A nanobody against a GntR family transcriptional regulator

A loop proline, wedged in the sequence between an aspartate and a valine, was the landmark of this site on a GntR family transcriptional regulator from Eubacteriales. The sequence used may be only one domain of the protein. All structures and effects on binding described here are presumably sensible estimates from a structure prediction model, and none was measured.

The target sequence: MAFEEGVSIYLQVARMVEDDILAGRLGAEDPVPSTNAFARHFNINPATVAKGFALLVDEGIIYKRRGLGMFVTPQGREIVRGKRRRTFFETRIPALCAEARALGVEPAQFAAAVRNCMEQNGGEKI

The starting nanobody: QVQLVESGGGLVQAGGSLRLSCAASGSIFSGRYMGWYRQAPGKQRELVAAIFSLGIIDYADSVKGRFTLSRDNAKNTVYLQMNSLKPEDTAVYYCNVRDGEEYWGQGTQVTVSS

Backbone model:
């Protein structure tokens, strides 16, 4: 896995953990890797990893157990989900709508396309 | 439901080696947290080594450099190679898997004599 240019590495560290929480690969009370293990694996500065983890702690997504490391909070998934939903509706959707308008896509056509996309796997939509 | 079976424990002299195995039924370790914990009499269970969903492996300071964790996803099995064993490594070793739910094995005894 490689880090993207133009985005602070500590934000990408936080996003990696958030992605695992959203996907259910890290659940409530699951341990999170230590800063040193994370840093060693990706060959990045441990201080940068610590900064990313501190963001997650401040947001209530993970917490520290003294002597045992970091763990996902019981509410961590819902916090991440709420944050990502806000970004989705406040940023991603408006940007997509602006592009659709620029391409001459009618609102009804756009809505139908989105509905069809979300329904493609029958009752197994996200 | 996941069932976990540890094996490979036993009695060994200080400086010796053992290899623990944890085989899972009904699940695949790929993309899941797996950890080895140990508990000595009268002490709290402590993390020994873990592999995380991102493939990151972490070790307790007391075993770093002596123990090696590996995973064989095709066999649904994780291994803990324990080298340079010390009497303070004596404990029951438990396999733990987490993926929204928590699963523990029955434990396997490791005894290191001086």
């Amino acid at each position: 896995m490689a880090f993207e240019e133009g985005v602070s590495i500590y934000l990408q560290v936080a996003r990696m953990v958030e992605d695992d929480i959203l996907a259910g690969r890290l659940g409530a009370e699951d341990p999170v890797p230590s800063t040193n293990a994370f840093a060693r694996h990706f060959n990045i500065n441990p201080a940068t990893v610590a900064k990313g983890f501190a963001l997650l702690v401040d947001e209530g997504i993970i917490y520290k157990r003294r002597g045992l490391g970091m763990f996902v909070t019981p509410q961590g998934r819902e916090i991440v989900r709420g944050k990502r939903r806000r970004t989705f509706f406040e940023t991603r959707i408006p940007a997509l709508c602006a592009e659709a308008r620029a391409l001459g896509v009618e609102p009804a056509q756009f809505a139908a396309a989105v509905r069809n996309c979300m329904e493609q796997n029958g009752g197994e939509k996200i | 439901q996941v069932q976990l079976v540890e094996s490979g424990g036993g009695l060994v002299q200080a400086g010796g080696s053992l290899r623990l195995s944890c085989a899972a039924s009904g699940s695949i370790f790929s993309g899941r947290y797996m950890g080895w914990y140990r508990q000595a009499p009268g002490k709290q269970r402590e993390l020994v080594a873990a592999i995380f969903s991102l493939g990151i492996i972490d070790y307790a300071d007391s075993v770093k450099g002596r123990f090696t964790l590996s995973r064989d996803n095709a066999k649904n099995t994780v291994y803990l190679q324990m080298n340079s064993l010390k009497p303070e490594d004596t404990a029951v070793y438990y396999c733990n898997v987490r993926d929204g739910e928590e699963y523990w094995g029955q434990g396997t005894q490791v005894t290191v004599s001086s």

Residues are numbered sequentially along each chain, not by an antibody scheme. The proline was the target's P31, in a loop running from G24 to S34. Helices supplied M16 and D20, as well as A37, F38, H41 and F42. The starting nanobody served as the first lead, and each mutant was built on the current lead and compared with it.

R98K, in CDR3, was expected to leave affinity about the same. The arginine had rested against the target's D30 and P31 and formed a salt bridge with D30. Lysine kept that bridge while leaning on the target's R25, suggesting that either positive side chain could serve. The lead was unchanged.

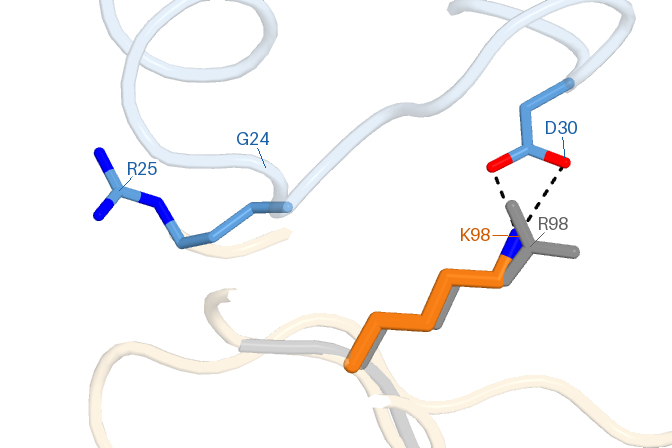
R98K near the target's G24, R25 and D30, with the old binder laid onto the new pose; the old side chain is gray, the new one orange and the target's residues blue. In every panel, a dashed line is a polar contact in that particular model; a bond that most other predictions lack is treated as absent in the text.

R98Y was expected to reduce affinity greatly, and was dropped. The mutant could not be placed reliably on the target. Tyrosine has no positive charge to offer the target's D30, so losing the salt bridge was a plausible cause.

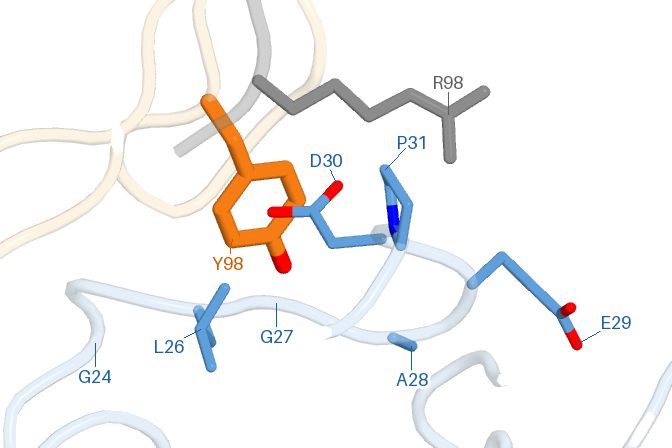
R98Y with the target's G24 and L26 through P31.

With G31Q, in CDR1, little change in affinity was expected. Glycine and glutamine both merely grazed the target's R25. The binder's S53 gained a hydrogen bond to R25, without evident benefit, and the mutation was not kept.

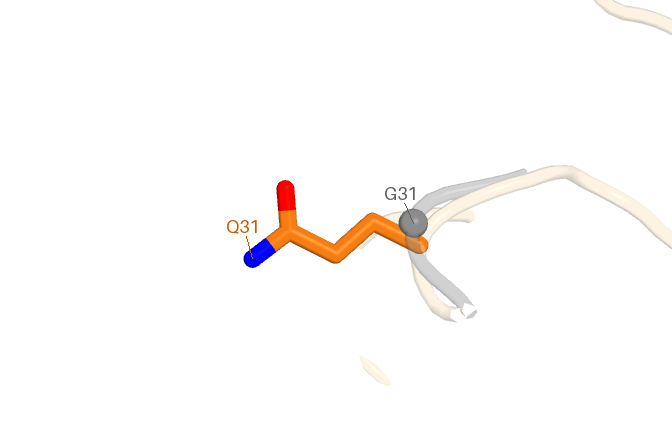
G31Q, with the old binder laid onto the new pose and no target residue close enough to be drawn.

Together, I56V and D58P in CDR2 were expected to reduce affinity sharply. I56 had nestled among the target's P33, A37, F38, H41 and F42, while D58 hydrogen-bonded to the target's S34, including its backbone. No trustworthy pose emerged. Valine offers less hydrophobic surface and proline cannot reproduce those bonds, so either could have been responsible. Both were discarded.

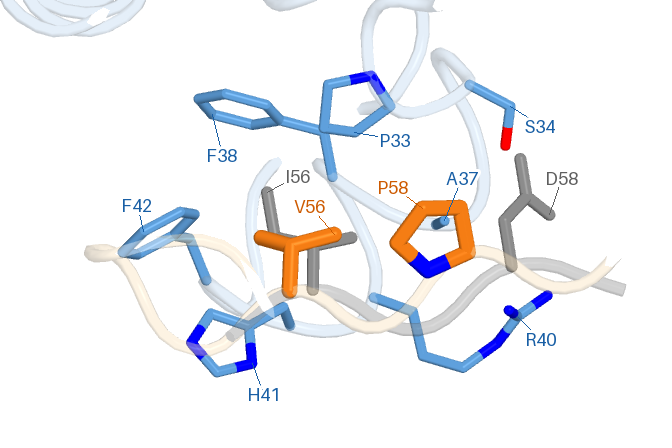
I56V and D58P with the target's P33, S34, A37, F38, R40, H41 and F42.

M34S in CDR1 and L54Q in CDR2 were jointly expected to enhance affinity. The binder's position 34 had no lasting target contact before or after. L54 had touched the target's M16, whereas Q54 lay against F42 and hydrogen-bonded through its backbone to H41. That new bond may have helped, although the mutations were never separated. This mutant became the current lead.

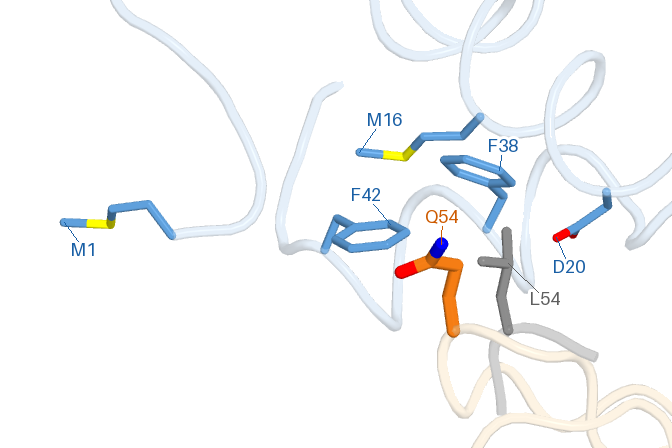
L54Q with the target's M1, M16, D20, F38 and F42.

F52Y, in CDR2, was expected to enhance affinity. Phenylalanine had covered the target's L26, V32 and P33. Tyrosine preserved those contacts, reached P31 and hydrogen-bonded to its backbone. The binder's Y33 also picked up the target's D30 and P31. The added hydroxyl probably anchored the ring to the loop without sacrificing hydrophobic contact. F52Y was carried forward.

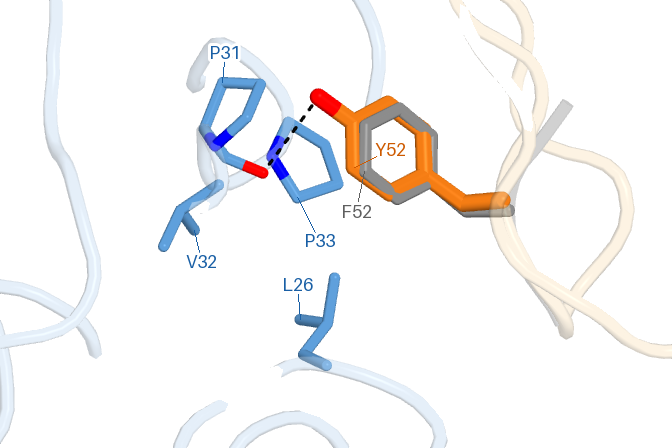
F52Y with the target's L26, P31, V32 and P33.

Combining Q54V and I56M in CDR2 was expected to reduce affinity considerably. V54 gave up the target's H41 and F42 for D20, L26 and P33, while M56 kept most of isoleucine's neighbors but lost A37. The pose shifted, and the binder's Y33 and framework L47 lost contacts with the target loop. A new salt bridge from the binder's D58 to the target's R40 apparently did not compensate, and the lead stood.

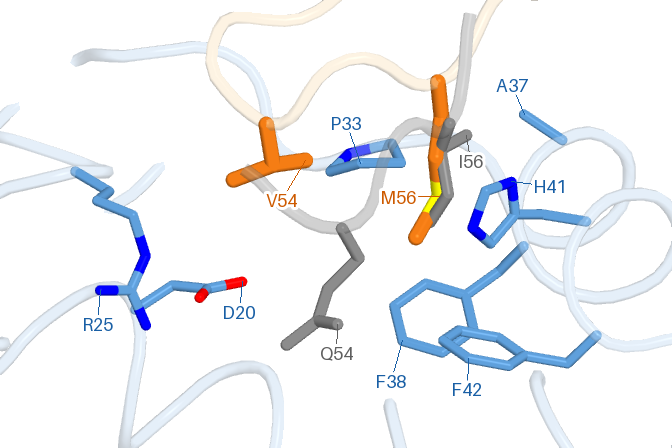
Q54V and I56M with the target's D20, R25, P33, A37, F38, H41 and F42.

For G55L in CDR2 with D99I in CDR3, a large reduction in affinity was expected. G55 had only brushed the target's H41, and D99 its G24, yet the mutant had no dependable pose. Such faint contacts did not explain the result, though replacing glycine can strain a turn. Neither mutation was retained.

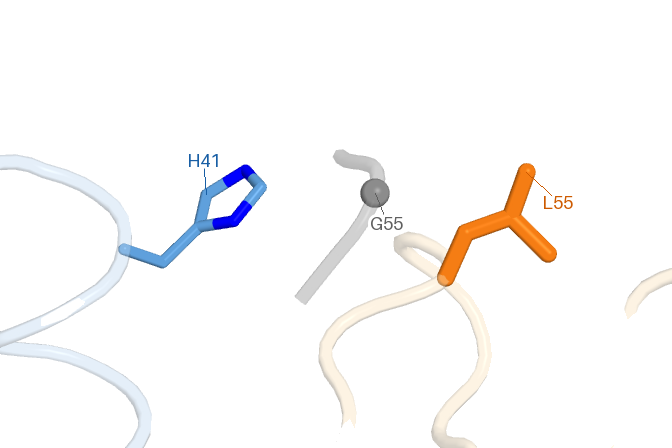
G55L beside the target's H41.

S53A, in CDR2, was expected to reduce affinity greatly. Serine had hydrogen-bonded to the target's D20, whereas alanine, lacking the hydroxyl, simply touched R25. The binder's Y33 also lost the target's D30, and R98 lost L26 and G27. In this lead, the bond to D20 seemed to help seat the neighboring loops, and serine stayed.

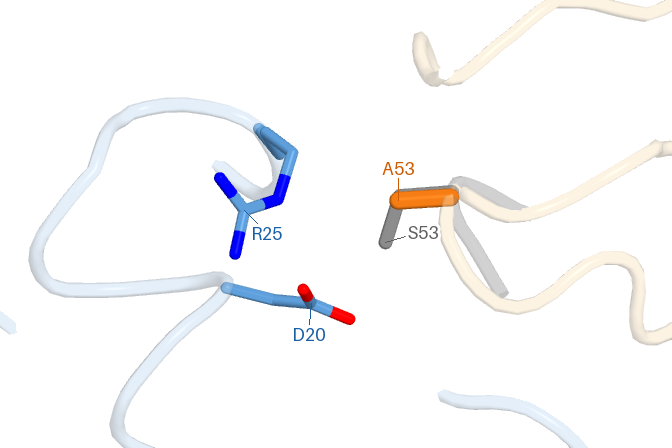
S53A with the target's D20 and R25.

Y33R in CDR1 with S53N in CDR2 was expected to make little difference to affinity. Tyrosine had spanned the target's L26, D30 and P31, but arginine kept only L26. Asparagine, another hydrogen-bond donor, maintained the bond to the target's D20 and added contact with R25. The pair appeared tolerated but was not adopted.

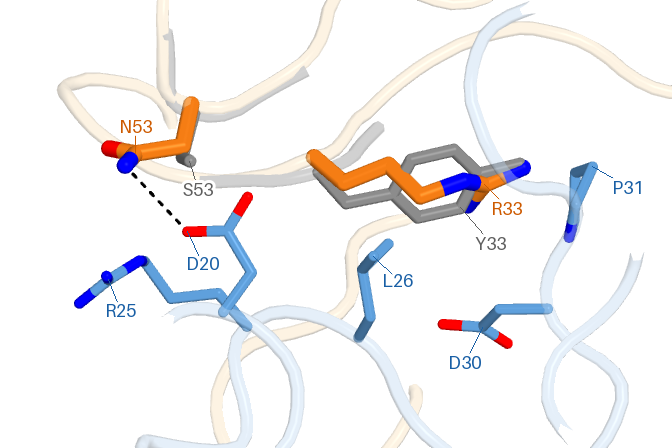
Y33R and S53N with the target's D20, R25, L26, D30 and P31.

Affinity was expected to hold roughly steady with Y33T in CDR1 and G100V in CDR3. Threonine kept the target's L26, lost D30 and P31, and hydrogen-bonded to the backbone of R25. V100 preserved glycine's bond to the target's G24, a backbone-to-backbone link that needs no particular side chain. The current lead remained.

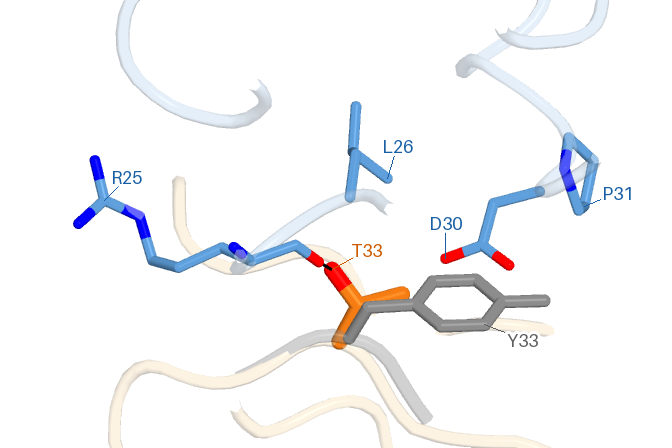
Y33T with the target's R25, L26, D30 and P31.

Y33E with S53V, in CDR1 and CDR2, was expected to reduce affinity steeply, and was rejected. No credible pose was found. Glutamate would put negative charge near the target's D30, and valine cannot replace serine's hydrogen bond to D20. Either or both may have mattered.

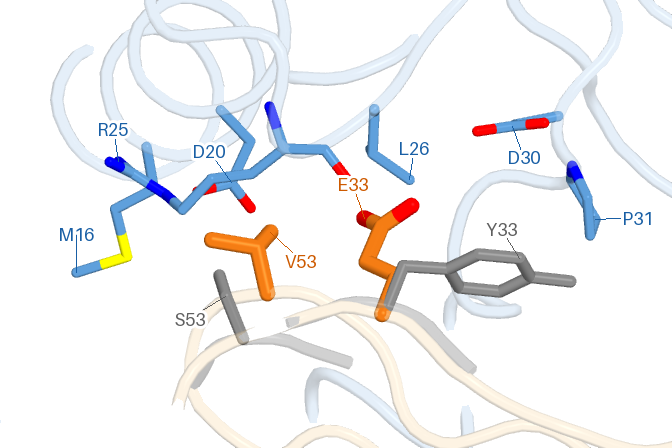
Y33E and S53V, laid onto the earlier design's pose, with the target's M16, D20, R25, L26, D30 and P31.

Pairing S30R in CDR1 with S53A was expected to reduce affinity substantially. The binder's position 30 made no consistent target contact as either residue, and A53 again traded the target's D20 for R25. The pose moved, with the binder's Y33 and L47 losing loop contacts. The result resembled S53A alone, and the pair was set aside.

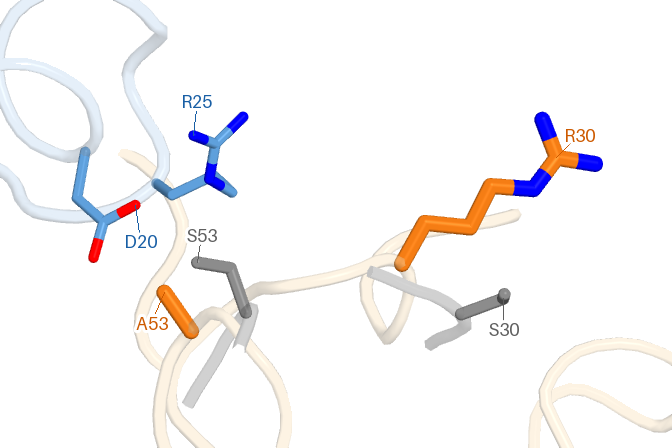
S30R and S53A with the target's D20 and R25.

A large reduction in affinity was expected from R98Q with G100R, both in CDR3. R98 had bridged to the target's D30 and lain along R25, L26 and G27, while G100 bonded to G24. The mutant's placement was unreliable. Moving the positive charge along CDR3 apparently did not replace the bridge, though the bulk of R100 could also have interfered. Neither was kept.

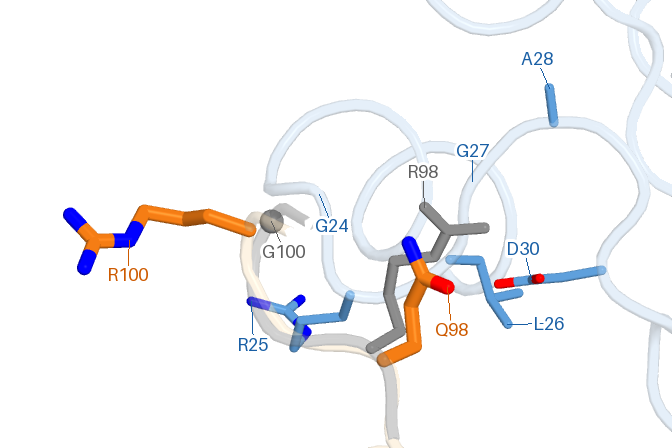
R98Q and G100R, laid onto the earlier design's pose, with the target's G24 through A28 and D30.

Y33K with S53A, in CDR1 and CDR2, was expected to enhance affinity. Like tyrosine, lysine touched the target's L26, D30 and P31. A53 once more exchanged the D20 bond for contact with R25, and the binder's R98 lost L26. Since S53A alone had fared much worse on the same lead, lysine made the difference in this background. Its charge may have suited the target's D30, but no salt bridge appeared, and the contacts did not fully explain the reversal. Both mutations entered the current lead.

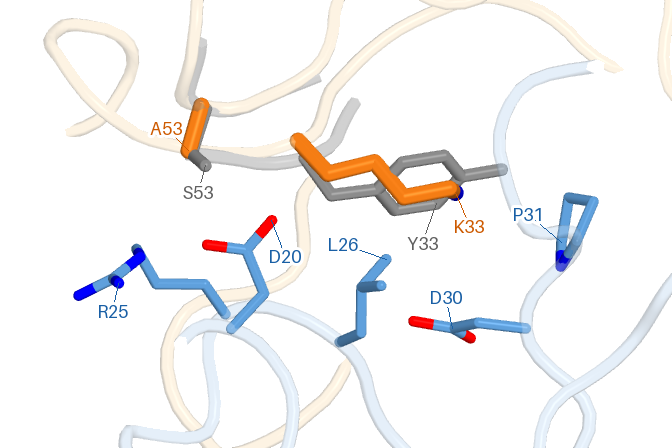
Y33K and S53A with the target's D20, R25, L26, D30 and P31.

Y52L, in CDR2, was expected to reduce affinity severely. Tyrosine had covered the target's L26, P31, V32 and P33 and bonded to the P31 backbone, while the leucine mutant yielded no convincing pose. Phenylalanine had managed without a hydroxyl, so the aromatic ring was probably the greater loss. Tyrosine stayed.

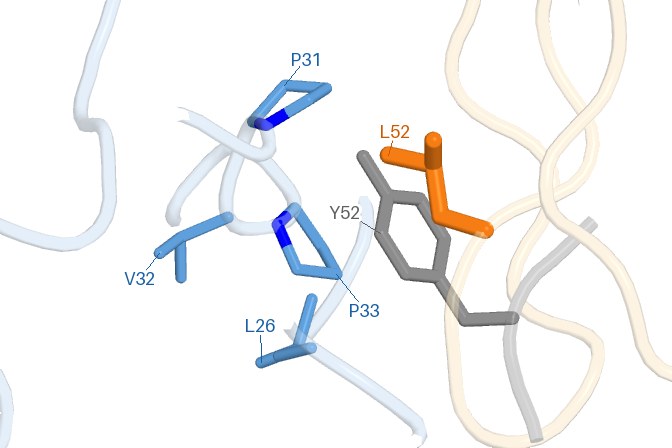
Y52L with the target's L26, P31, V32 and P33.

I56V in CDR2 with R98I in CDR3 was expected to reduce affinity by a wide margin. The shorter valine no longer reached the target's F42. I98 touched the target's D30 but could not form a salt bridge, and the binder's K33 lost D30 too. Both regions may have suffered, and the lead was retained.

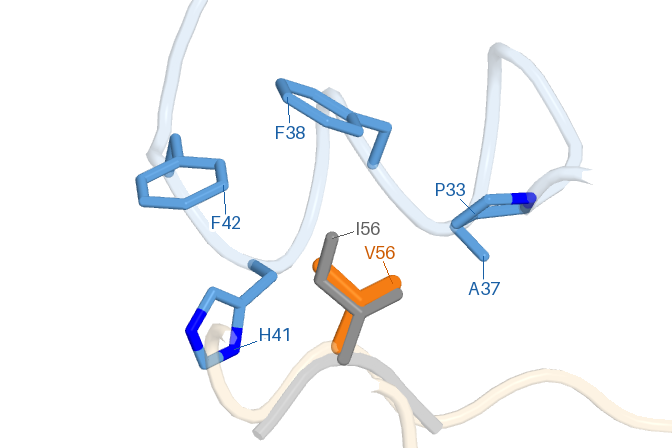
I56V with the target's P33, A37, F38, H41 and F42.

The best design overall carried Y33K, M34S, F52Y, S53A and L54Q, and was expected to enhance affinity greatly over the start. In its confidently modelled interface, the binder's Q54 also hydrogen-bonded to the target's D20, the former partner of S53.

The final sequence: QVQLVESGGGLVQAGGSLRLSCAASGSIFSGRKSGWYRQAPGKQRELVAAIYAQGIIDYADSVKGRFTLSRDNAKNTVYLQMNSLKPEDTAVYYCNVRDGEEYWGQGTQVTVSS

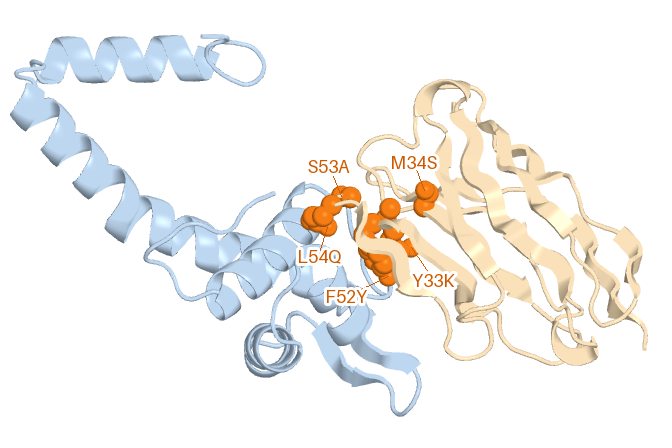
The whole final complex, with the target pale blue, the binder pale orange and the side chains that differ from the start as orange spheres.

Against this target, the predictions favored an aromatic ring at binder position 52, preferably tyrosine, over the target's P31 to P33, and arginine or lysine at position 98 opposite the target's D30. The best design also kept I56 in the target's hydrophobic patch around F38 and F42, D58 bonded to the target's S34, and Q54 beside the target's H41, although none of these was varied alone. Binder positions 33 and 53 were best considered together: a hydrogen-bond donor to the target's D20 was favored at 53, except that alanine did well alongside K33. The predictions argued against neutral residues at 98, leucine at 52 and alanine at 53 without that lysine. More tentatively, from paired mutations, they disfavored replacing I56, proline at 58, bulk at 55 and negative charge at 33.